Reading substitutions in a minibinder against an endonuclease

The target is an endonuclease, an enzyme that cuts within a nucleic acid strand; the sequence shown may be just one domain of it.

Target: MTRINCIPVQELSGPHLVAEYRELPRVFALAEKAAARGINAQPRAYTLGKGHLLFFYTRLDYLVRRHADLIEEMRRRGYKPTFTGIRREDFPAIPDDCWGSWEPTAEAQRLNRERIQERQQDAENKKATKL

The site is mostly helical and mixes charged side chains with nonpolar ones. A 91-residue minibinder meets it with its third and fourth helices.

Starting binder: GSLSAEDRAELEAAKEELREILRRIKNPKYDLKAAFRRFRRRFAKFPILRRFARETEEYIGEEYEEYEEEGPEVLRELRETIAEQIESILN

The two are predicted to dock like this:
């Protein structure tokens, strides 16, 4: 499952950083297919459930920027990512109005941090009950 | 300098252990979480390596929980993500 975080990339653990870096580019092909059918019932705010990716199909410029941020953070940590960035010219069929910007809100970032903490807690709880 | 000859030898040993993990990571019977626990304990004097291993142990635990909901693709993606992280560190 493709997951797009919205907290600063510096806050991601190593595995989460690499996972998002690998998964984020998949959204562009999905957005192209969605635009061809007509984008409907798009959430108006960042959500982690139904519509998670749908929210981003008209915010592709944000995703280009985020992917560059992920690459830069990986390099800062001494990683050597092979992907150099997402190029808009590789997706000429995506309509211009899909390439919107977005600034994560405090509420979106809180939701994202809470989900990360919740997953960690659930894993710890299951570890404790497997005795 | 700030690193002794013994410290440099231990960092080379850490790279060798990461290569060994990378060789075994495709084997579904290989206990990847235990491998990173051993790595963290062995190289605990190096805070960066200790943090890397702890974060990876936590991520593995999170993804095993998601595996029960999403099926075997989660485990493949987990192993590929960790493999790419290791390869990026080694290269």
């Amino acid at each position: 499952m493709t997951r797009i975080n919205c907290i600063p990339v510096q806050e991601l653990s190593g595995p989460h950083l690499v996972a998002e870096y690998r998964e984020l580019p998949r959204v562009f092909a999905l957005a192209e297919k969605a635009a061809a059918r007509g984008i409907n019932a798009q959430p108006r705010a960042y959500t982690l459930g139904k519509g998670h990716l749908l929210f981003f199909y008209t915010r592709l410029d944000y995703l280009v920027r985020r992917h560059a941020d992920l690459i830069e953070e990986m390099r800062r940590r001494g990683y050597k990512p092979t992907f150099t960035g997402i190029r808009r010219e590789d997706f000429p069929a995506i309509p211009d109005d899909c390439w919107g910007s977005w600034e994560p809100t405090a509420e979106a970032q809180r939701l994202n941090r809470e989900r990360i903490q919740e997953r960690q807690q659930d894993a710890e709880n299951k570890k404790a009950t497997k005795l | 300098g700030s690193l002794s000859a013994e410290d440099r030898a231990e960092l080379e040993a850490a790279k060798e252990e990461l290569r060994e993990i990378l060789r075994r990571i495709k084997n579904p019977k290989y206990d990847l979480k235990a491998a990173f626990r051993r790595f963290r304990r062995r190289f605990a004097k190096f805070p960066i390596l200790r943090r890397f291993a702890r974060e990876t142990e936590e991520y593995i635990g999170e993804e095993y929980e998601e595996y029960e909901e999403e099926g075997p693709e989660v485990l493949r993606e987990l192993r590929e993500t960790i493999a790419e992280q290791i390869e990026s560190i080694l290269n």

All structures and outcomes here come from computation, and none has been measured. Each variant is built on the running best, initially the starting binder, and compared with it.

1. E63Y replaces a glutamate in binder helix 3 that forms salt bridges with target Arg3 and Arg119. The predicted effect on binding is unfavorable, and the substitution is dropped. The variant cannot be placed reliably on the target. Tyrosine is bulky and neutral, so it probably compensates poorly for a negative charge beside two arginines.

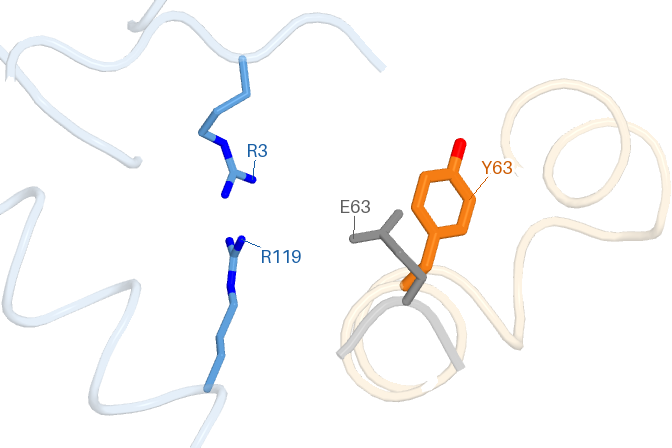
E63Y beside target Arg3 and Arg119, with the old side chain gray, the new one orange and target residues blue. Here and below, any dashes link polar atoms that lie close in one sampled model; the text counts only contacts that most of the models share.

2. E62Q alters the neighboring glutamate, which hydrogen bonds to target His16 and lies against Arg119 and Gln120. This change weakens predicted affinity, so Glu62 stays. No dependable binding arrangement emerges, and the contacts do not explain why so conservative a substitution hurts.

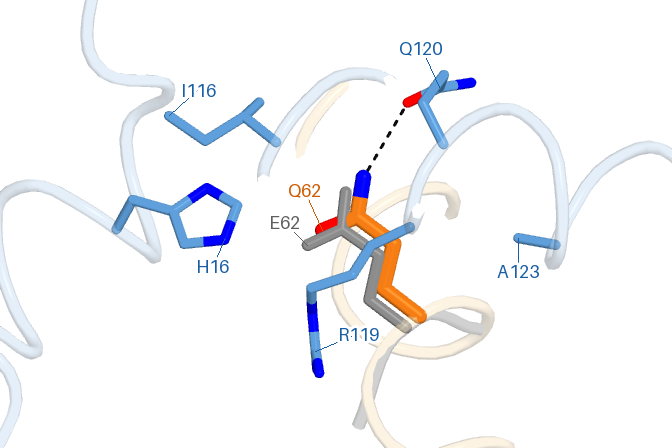
E62Q with target His16, Ile116, Arg119, Gln120 and Ala123.

3. E62M puts a flexible, nonpolar side chain in place of the same glutamate. The modelled binder performs much like the running best, which is retained. Met62 rests against target His16, Arg119 and Gln120, and its backbone hydrogen bonds to Arg119, while binder Glu65 loses its packing against target Lys126. Evidently position 62 can do without a negative charge.

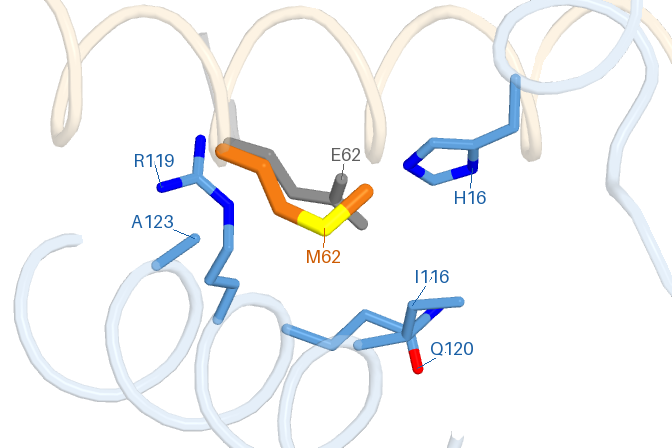
E62M with target His16, Ile116, Arg119, Gln120 and Ala123.

4. T81W + N91Q changes binder Thr81, which sits in helix 4 against target Val18 and Ala19, and the terminal Asn91, which touches target Lys80 and forms a backbone hydrogen bond with it. The computed complex seems far more loosely bound, and both are discarded. Its geometry is uncertain. Tryptophan may be too large for the space threonine fills, but the two substitutions cannot be judged separately.

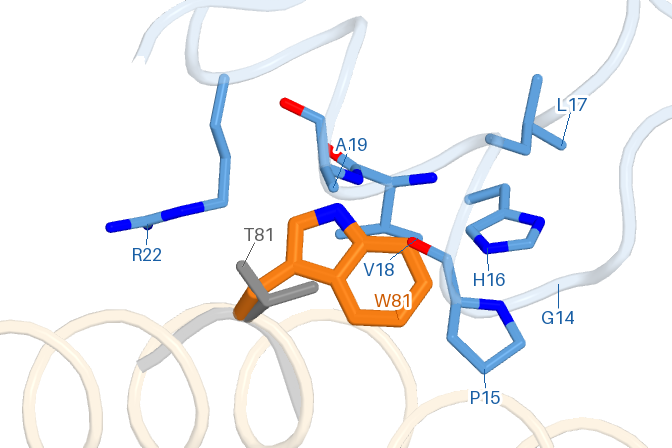
T81W laid onto the earlier design's pose, with target residues Gly14 through Ala19 and Arg22.

5. E80A + S88L changes two helix 4 residues: Glu80, salt bridged to target Arg22, and Ser88, which touches target Tyr79 and hydrogen bonds to the backbone of Lys80. The pair is predicted to enhance affinity and becomes the running best. Ala80 only grazes Arg22, while Leu88 settles against target Val18 and Tyr79. Elsewhere, binder Glu55 reaches target Pro15, Glu66 loses its salt bridge to target Arg3, and Gln85 lets go of Tyr79. The added nonpolar contact plausibly outweighs the lost polar bonds, though neither substitution can be credited alone.

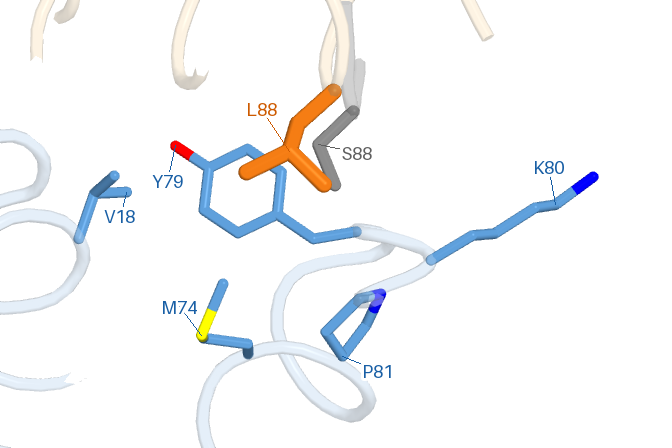
S88L with target Val18, Met74, Tyr79, Lys80 and Pro81.

6. E65V replaces a helix 3 glutamate that now lies against target Asp122, bringing two negative charges together. The predicted effect is favorable, and Val65 is carried forward. It contacts target Asp122, Ala123 and Lys126; binder Glu68 also packs against Lys126, while Glu55 leaves target Pro15. Valine likely helps by removing the repulsion while covering the nonpolar parts of these side chains.

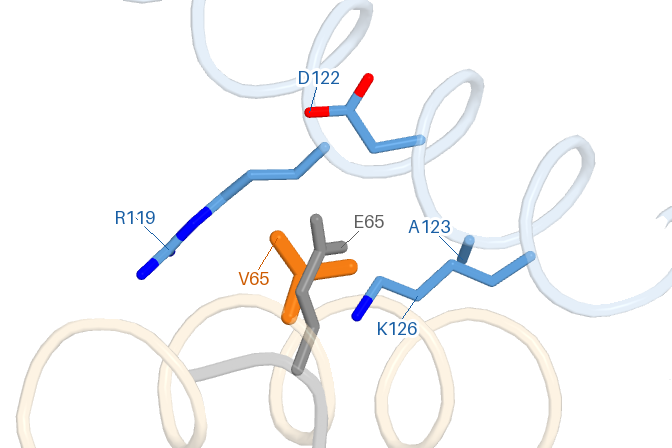
E65V with target Arg119, Asp122, Ala123 and Lys126.

7. Y59L replaces the helix 3 tyrosine that rests on target Pro15 and His16. Predicted affinity weakens sharply, and Tyr59 stays. The variant has no trustworthy placement on the target. Flat aromatic rings pack well against proline and histidine, and a branched leucine probably cannot supply the same surface.

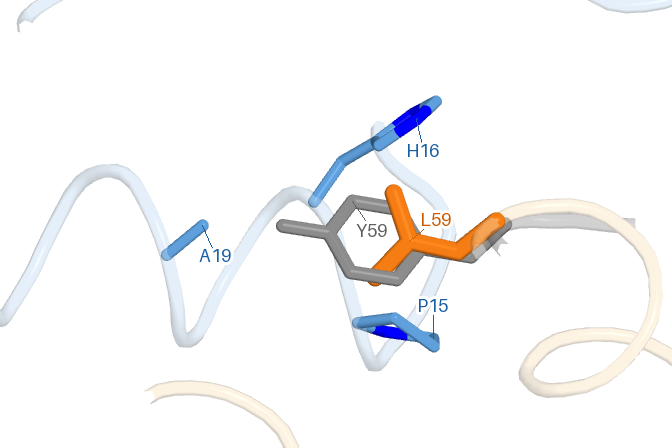
Y59L with target Pro15, His16 and Ala19.

8. E73F changes a helix 4 glutamate with no consistent target contact. The modelled binder performs about as well as the running best, so the change is not kept. Phe73 touches target Met1, and binder Val65 reaches target Arg119. A chain terminus is often mobile, which may explain why covering Met1 brings little.

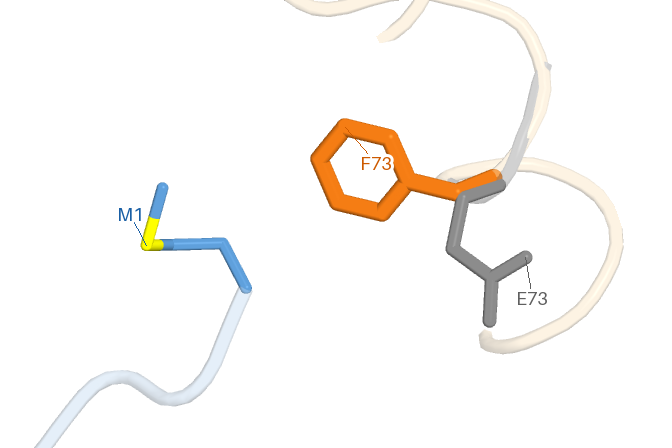
E73F with target Met1.

9. Y59F removes only the hydroxyl from the binder tyrosine lying on target Pro15 and His16. The computed complex seems about as tightly bound, and the running best stands. Phe59 keeps both contacts, although binder Glu68 loses its packing against target Lys126. Taken with Y59L, this suggests that the ring matters and the hydroxyl is dispensable.

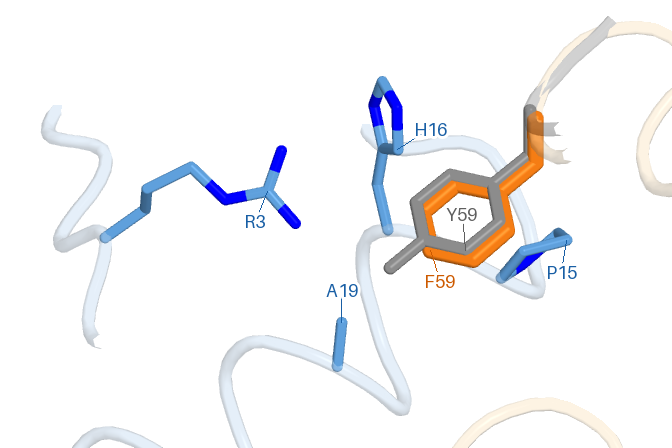
Y59F with target Arg3, Pro15, His16 and Ala19.

10. Q85L replaces a helix 4 glutamine that lies against target Pro15 and Val18. It is predicted to enhance affinity greatly and joins the running best. Leu85 keeps both contacts and adds target Gly14 and Tyr79. Elsewhere, binder Val65 gains contact with target Arg119 and Glu68 stops packing against target Lys126. Gln85 had already lost its hydrogen bond to Tyr79, so leucine probably swaps a poorly satisfied amide for a better fit to a hydrophobic patch.

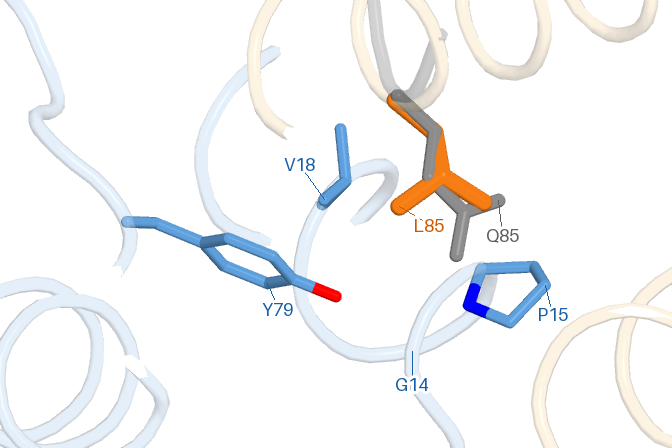
Q85L with target Gly14, Pro15, Val18 and Tyr79.

11. E87R reverses the charge of a helix 4 residue that makes no lasting contact with the target. The predicted effect is strongly unfavorable, and Glu87 stays. The complex cannot be modelled with confidence, and no direct contact accounts for this. Arginine might disturb the binder's own charge pairing or reduce its attraction to an arginine-rich site.

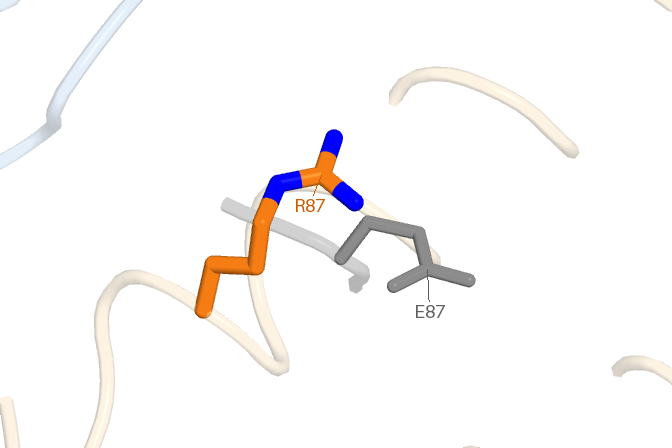
E87R laid onto the earlier design's pose, with no target residue close enough to draw.

12. Y64E replaces a helix 3 tyrosine that also lacks a regular target contact. Predicted affinity falls steeply, and the variant is set aside. Glu64 finds no steady partner either, but the binder shifts. Its Ile48 meets target Gly78 and Tyr79, and its Arg51 approaches the like-charged target Arg77. Binder Glu62 loses its hydrogen bonds to target His16 and Gln120, and Val65 leaves target Arg119. Tyr64 may therefore support the binder shape that presents helix 3.

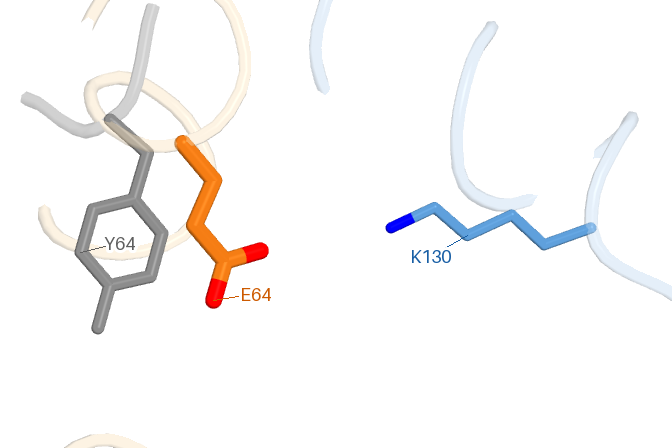
Y64E with target Lys130.

13. F36I changes a phenylalanine in binder helix 2 that has no consistent contact with the target. The modelled binder outperforms the running best and replaces it. Ile36 also stays clear of the interface, yet binder Glu55 and Thr81 now pack against target Pro15, while Leu88 leaves target Val18. The benefit appears indirect, perhaps through adjusted packing among the binder's helices; the contacts do not settle the cause.

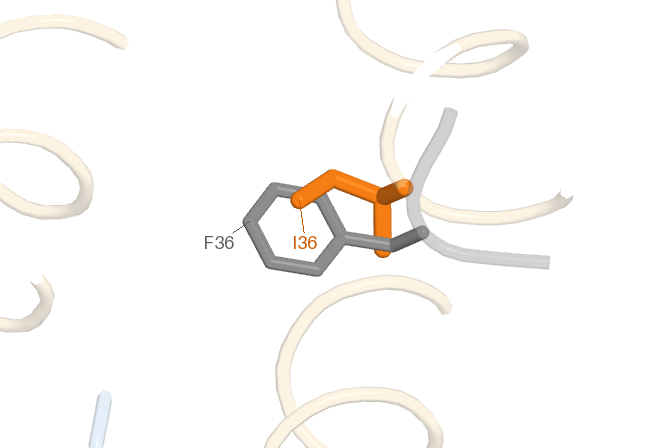
F36I, with no target residue close enough to draw.

14. E70P + E84V replaces Glu70 in binder helix 3, which only brushes target Met1, and Glu84 in helix 4, which lies against target Val18 and Arg22 and forms a salt bridge with the latter. The computed complex seems much more loosely bound, and neither is kept. No reliable structure of it results. Proline interrupts helical hydrogen bonding, and valine favors helices less than glutamate does, so either or both could be responsible.

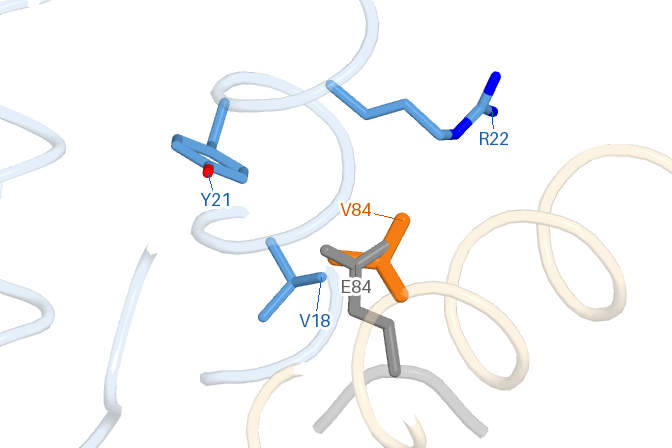
E84V with target Val18, Tyr21 and Arg22.

15. E68Q + E77Q neutralizes two binder glutamates. Glu68 in helix 3 packs and pairs with target Lys126; Glu77 in helix 4 forms salt bridges with target Arg22 and Arg26, close to the like-charged Glu23. The pair is predicted to reduce affinity greatly and is dropped. Gln68 has no steady contact, while Gln77 and binder Thr81 hydrogen bond to Arg22. These neutral bonds probably cannot replace the salt bridges, though each substitution's share is unknown.

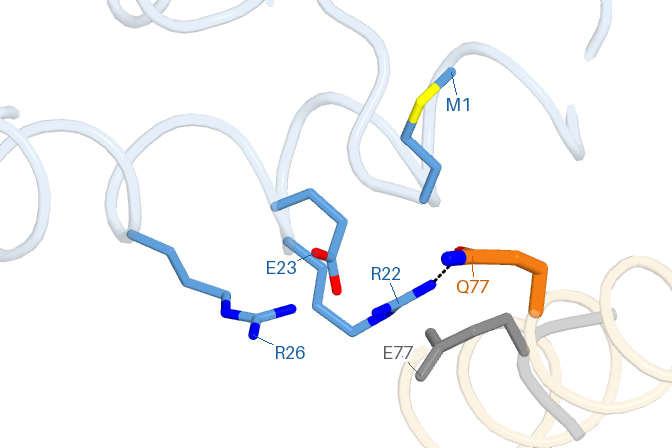
E77Q with target Met1, Arg22, Glu23 and Arg26.

16. E62A trims the binder glutamate that now hydrogen bonds to target His16 and Gln120 and lies against Arg119 and Gln120. There is essentially no predicted effect, and Glu62 remains. Ala62 still touches Arg119 and Gln120, while binder Glu55 loses contact with target Pro15. With both alanine and methionine tolerated, the side-chain hydrogen bonds look dispensable, and the glutamine result remains unexplained.

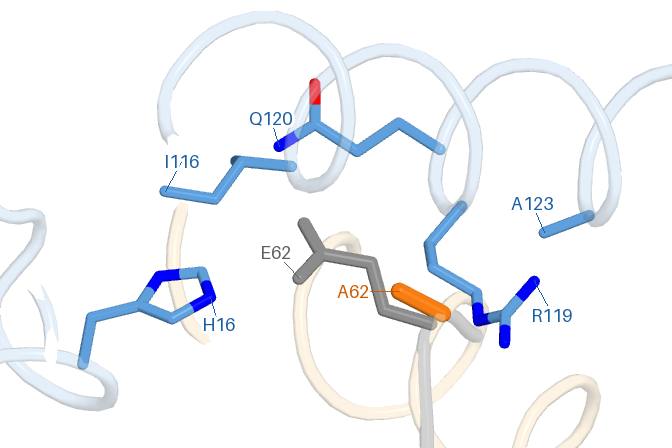
E62A with target His16, Ile116, Arg119, Gln120 and Ala123.

17. E84A shortens the binder glutamate that touches target Val18 and forms a salt bridge with Arg22. Predicted affinity is left about as it is, and the running best stands. Ala84 scarcely reaches either residue. Binder Leu88 regains Val18 as Thr81 leaves it, Glu55 leaves target Pro15, and Glu77 loses its own salt bridge to Arg22. Losing the Glu84 charge is thus unlikely to explain E70P + E84V by itself, which points to the proline or to valine's shape.

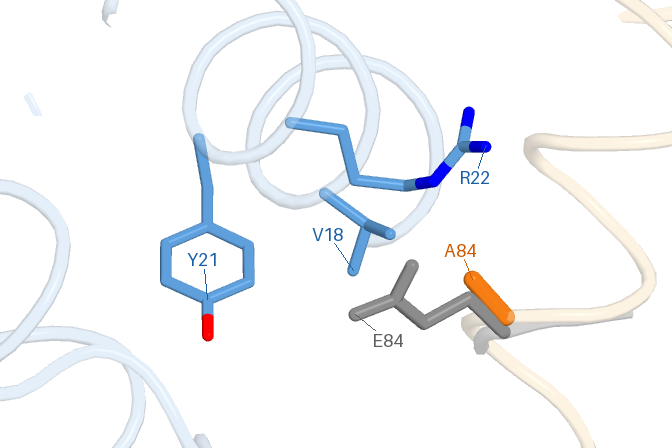
E84A with target Val18, Tyr21 and Arg22.

The best design overall is variant 13, carrying F36I + E65V + E80A + Q85L + S88L. Its interface is modelled with confidence, and it is predicted to bind far better than the starting binder.

Final binder: GSLSAEDRAELEAAKEELREILRRIKNPKYDLKAAIRRFRRRFAKFPILRRFARETEEYIGEEYVEYEEEGPEVLRELRATIAELIELILN

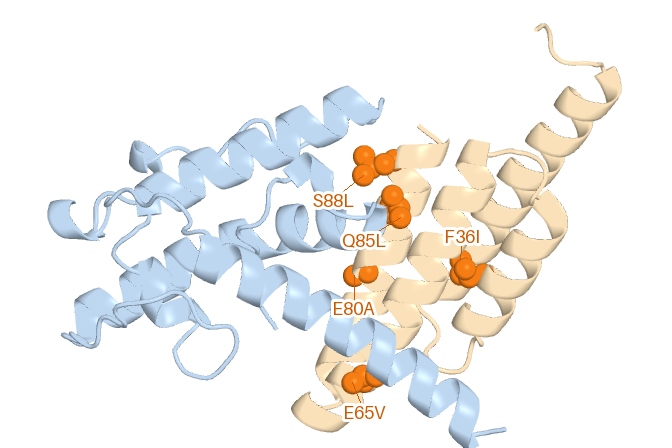
The whole final complex, with the target pale blue, the binder pale orange and side chains that differ from the start as orange spheres.

The predictions favor a binder that covers the target's hydrophobic patch with helix 4. Leucine at binder position 85, against target Gly14, Pro15, Val18 and Tyr79, gives the largest gain. Leu88, introduced together with Ala80, extends the coverage to target Met74, and the small Thr81 fits against target Pro15, Val18 and Ala19. In helix 3, they favor an aromatic ring at position 59 over target Pro15 and His16, and a compact, uncharged residue such as valine at position 65 beside target Asp122.

Around these contacts, the predictions favor glutamates facing the target's basic residues: Glu63 at Arg3 and, judged only as a pair, Glu68 at Lys126 and Glu77 at Arg22 and Arg26. Binder positions 62, 73 and 84 allow some freedom. Away from the interface, Ile36 is preferred, and Tyr64 and Glu87 are worth keeping. The changes to avoid are leucine at 59, glutamine at 62, tyrosine at 63, glutamate at 64 and arginine at 87. Tryptophan at 81, proline at 70 and valine at 84 are suspect, though each was tried only alongside another substitution.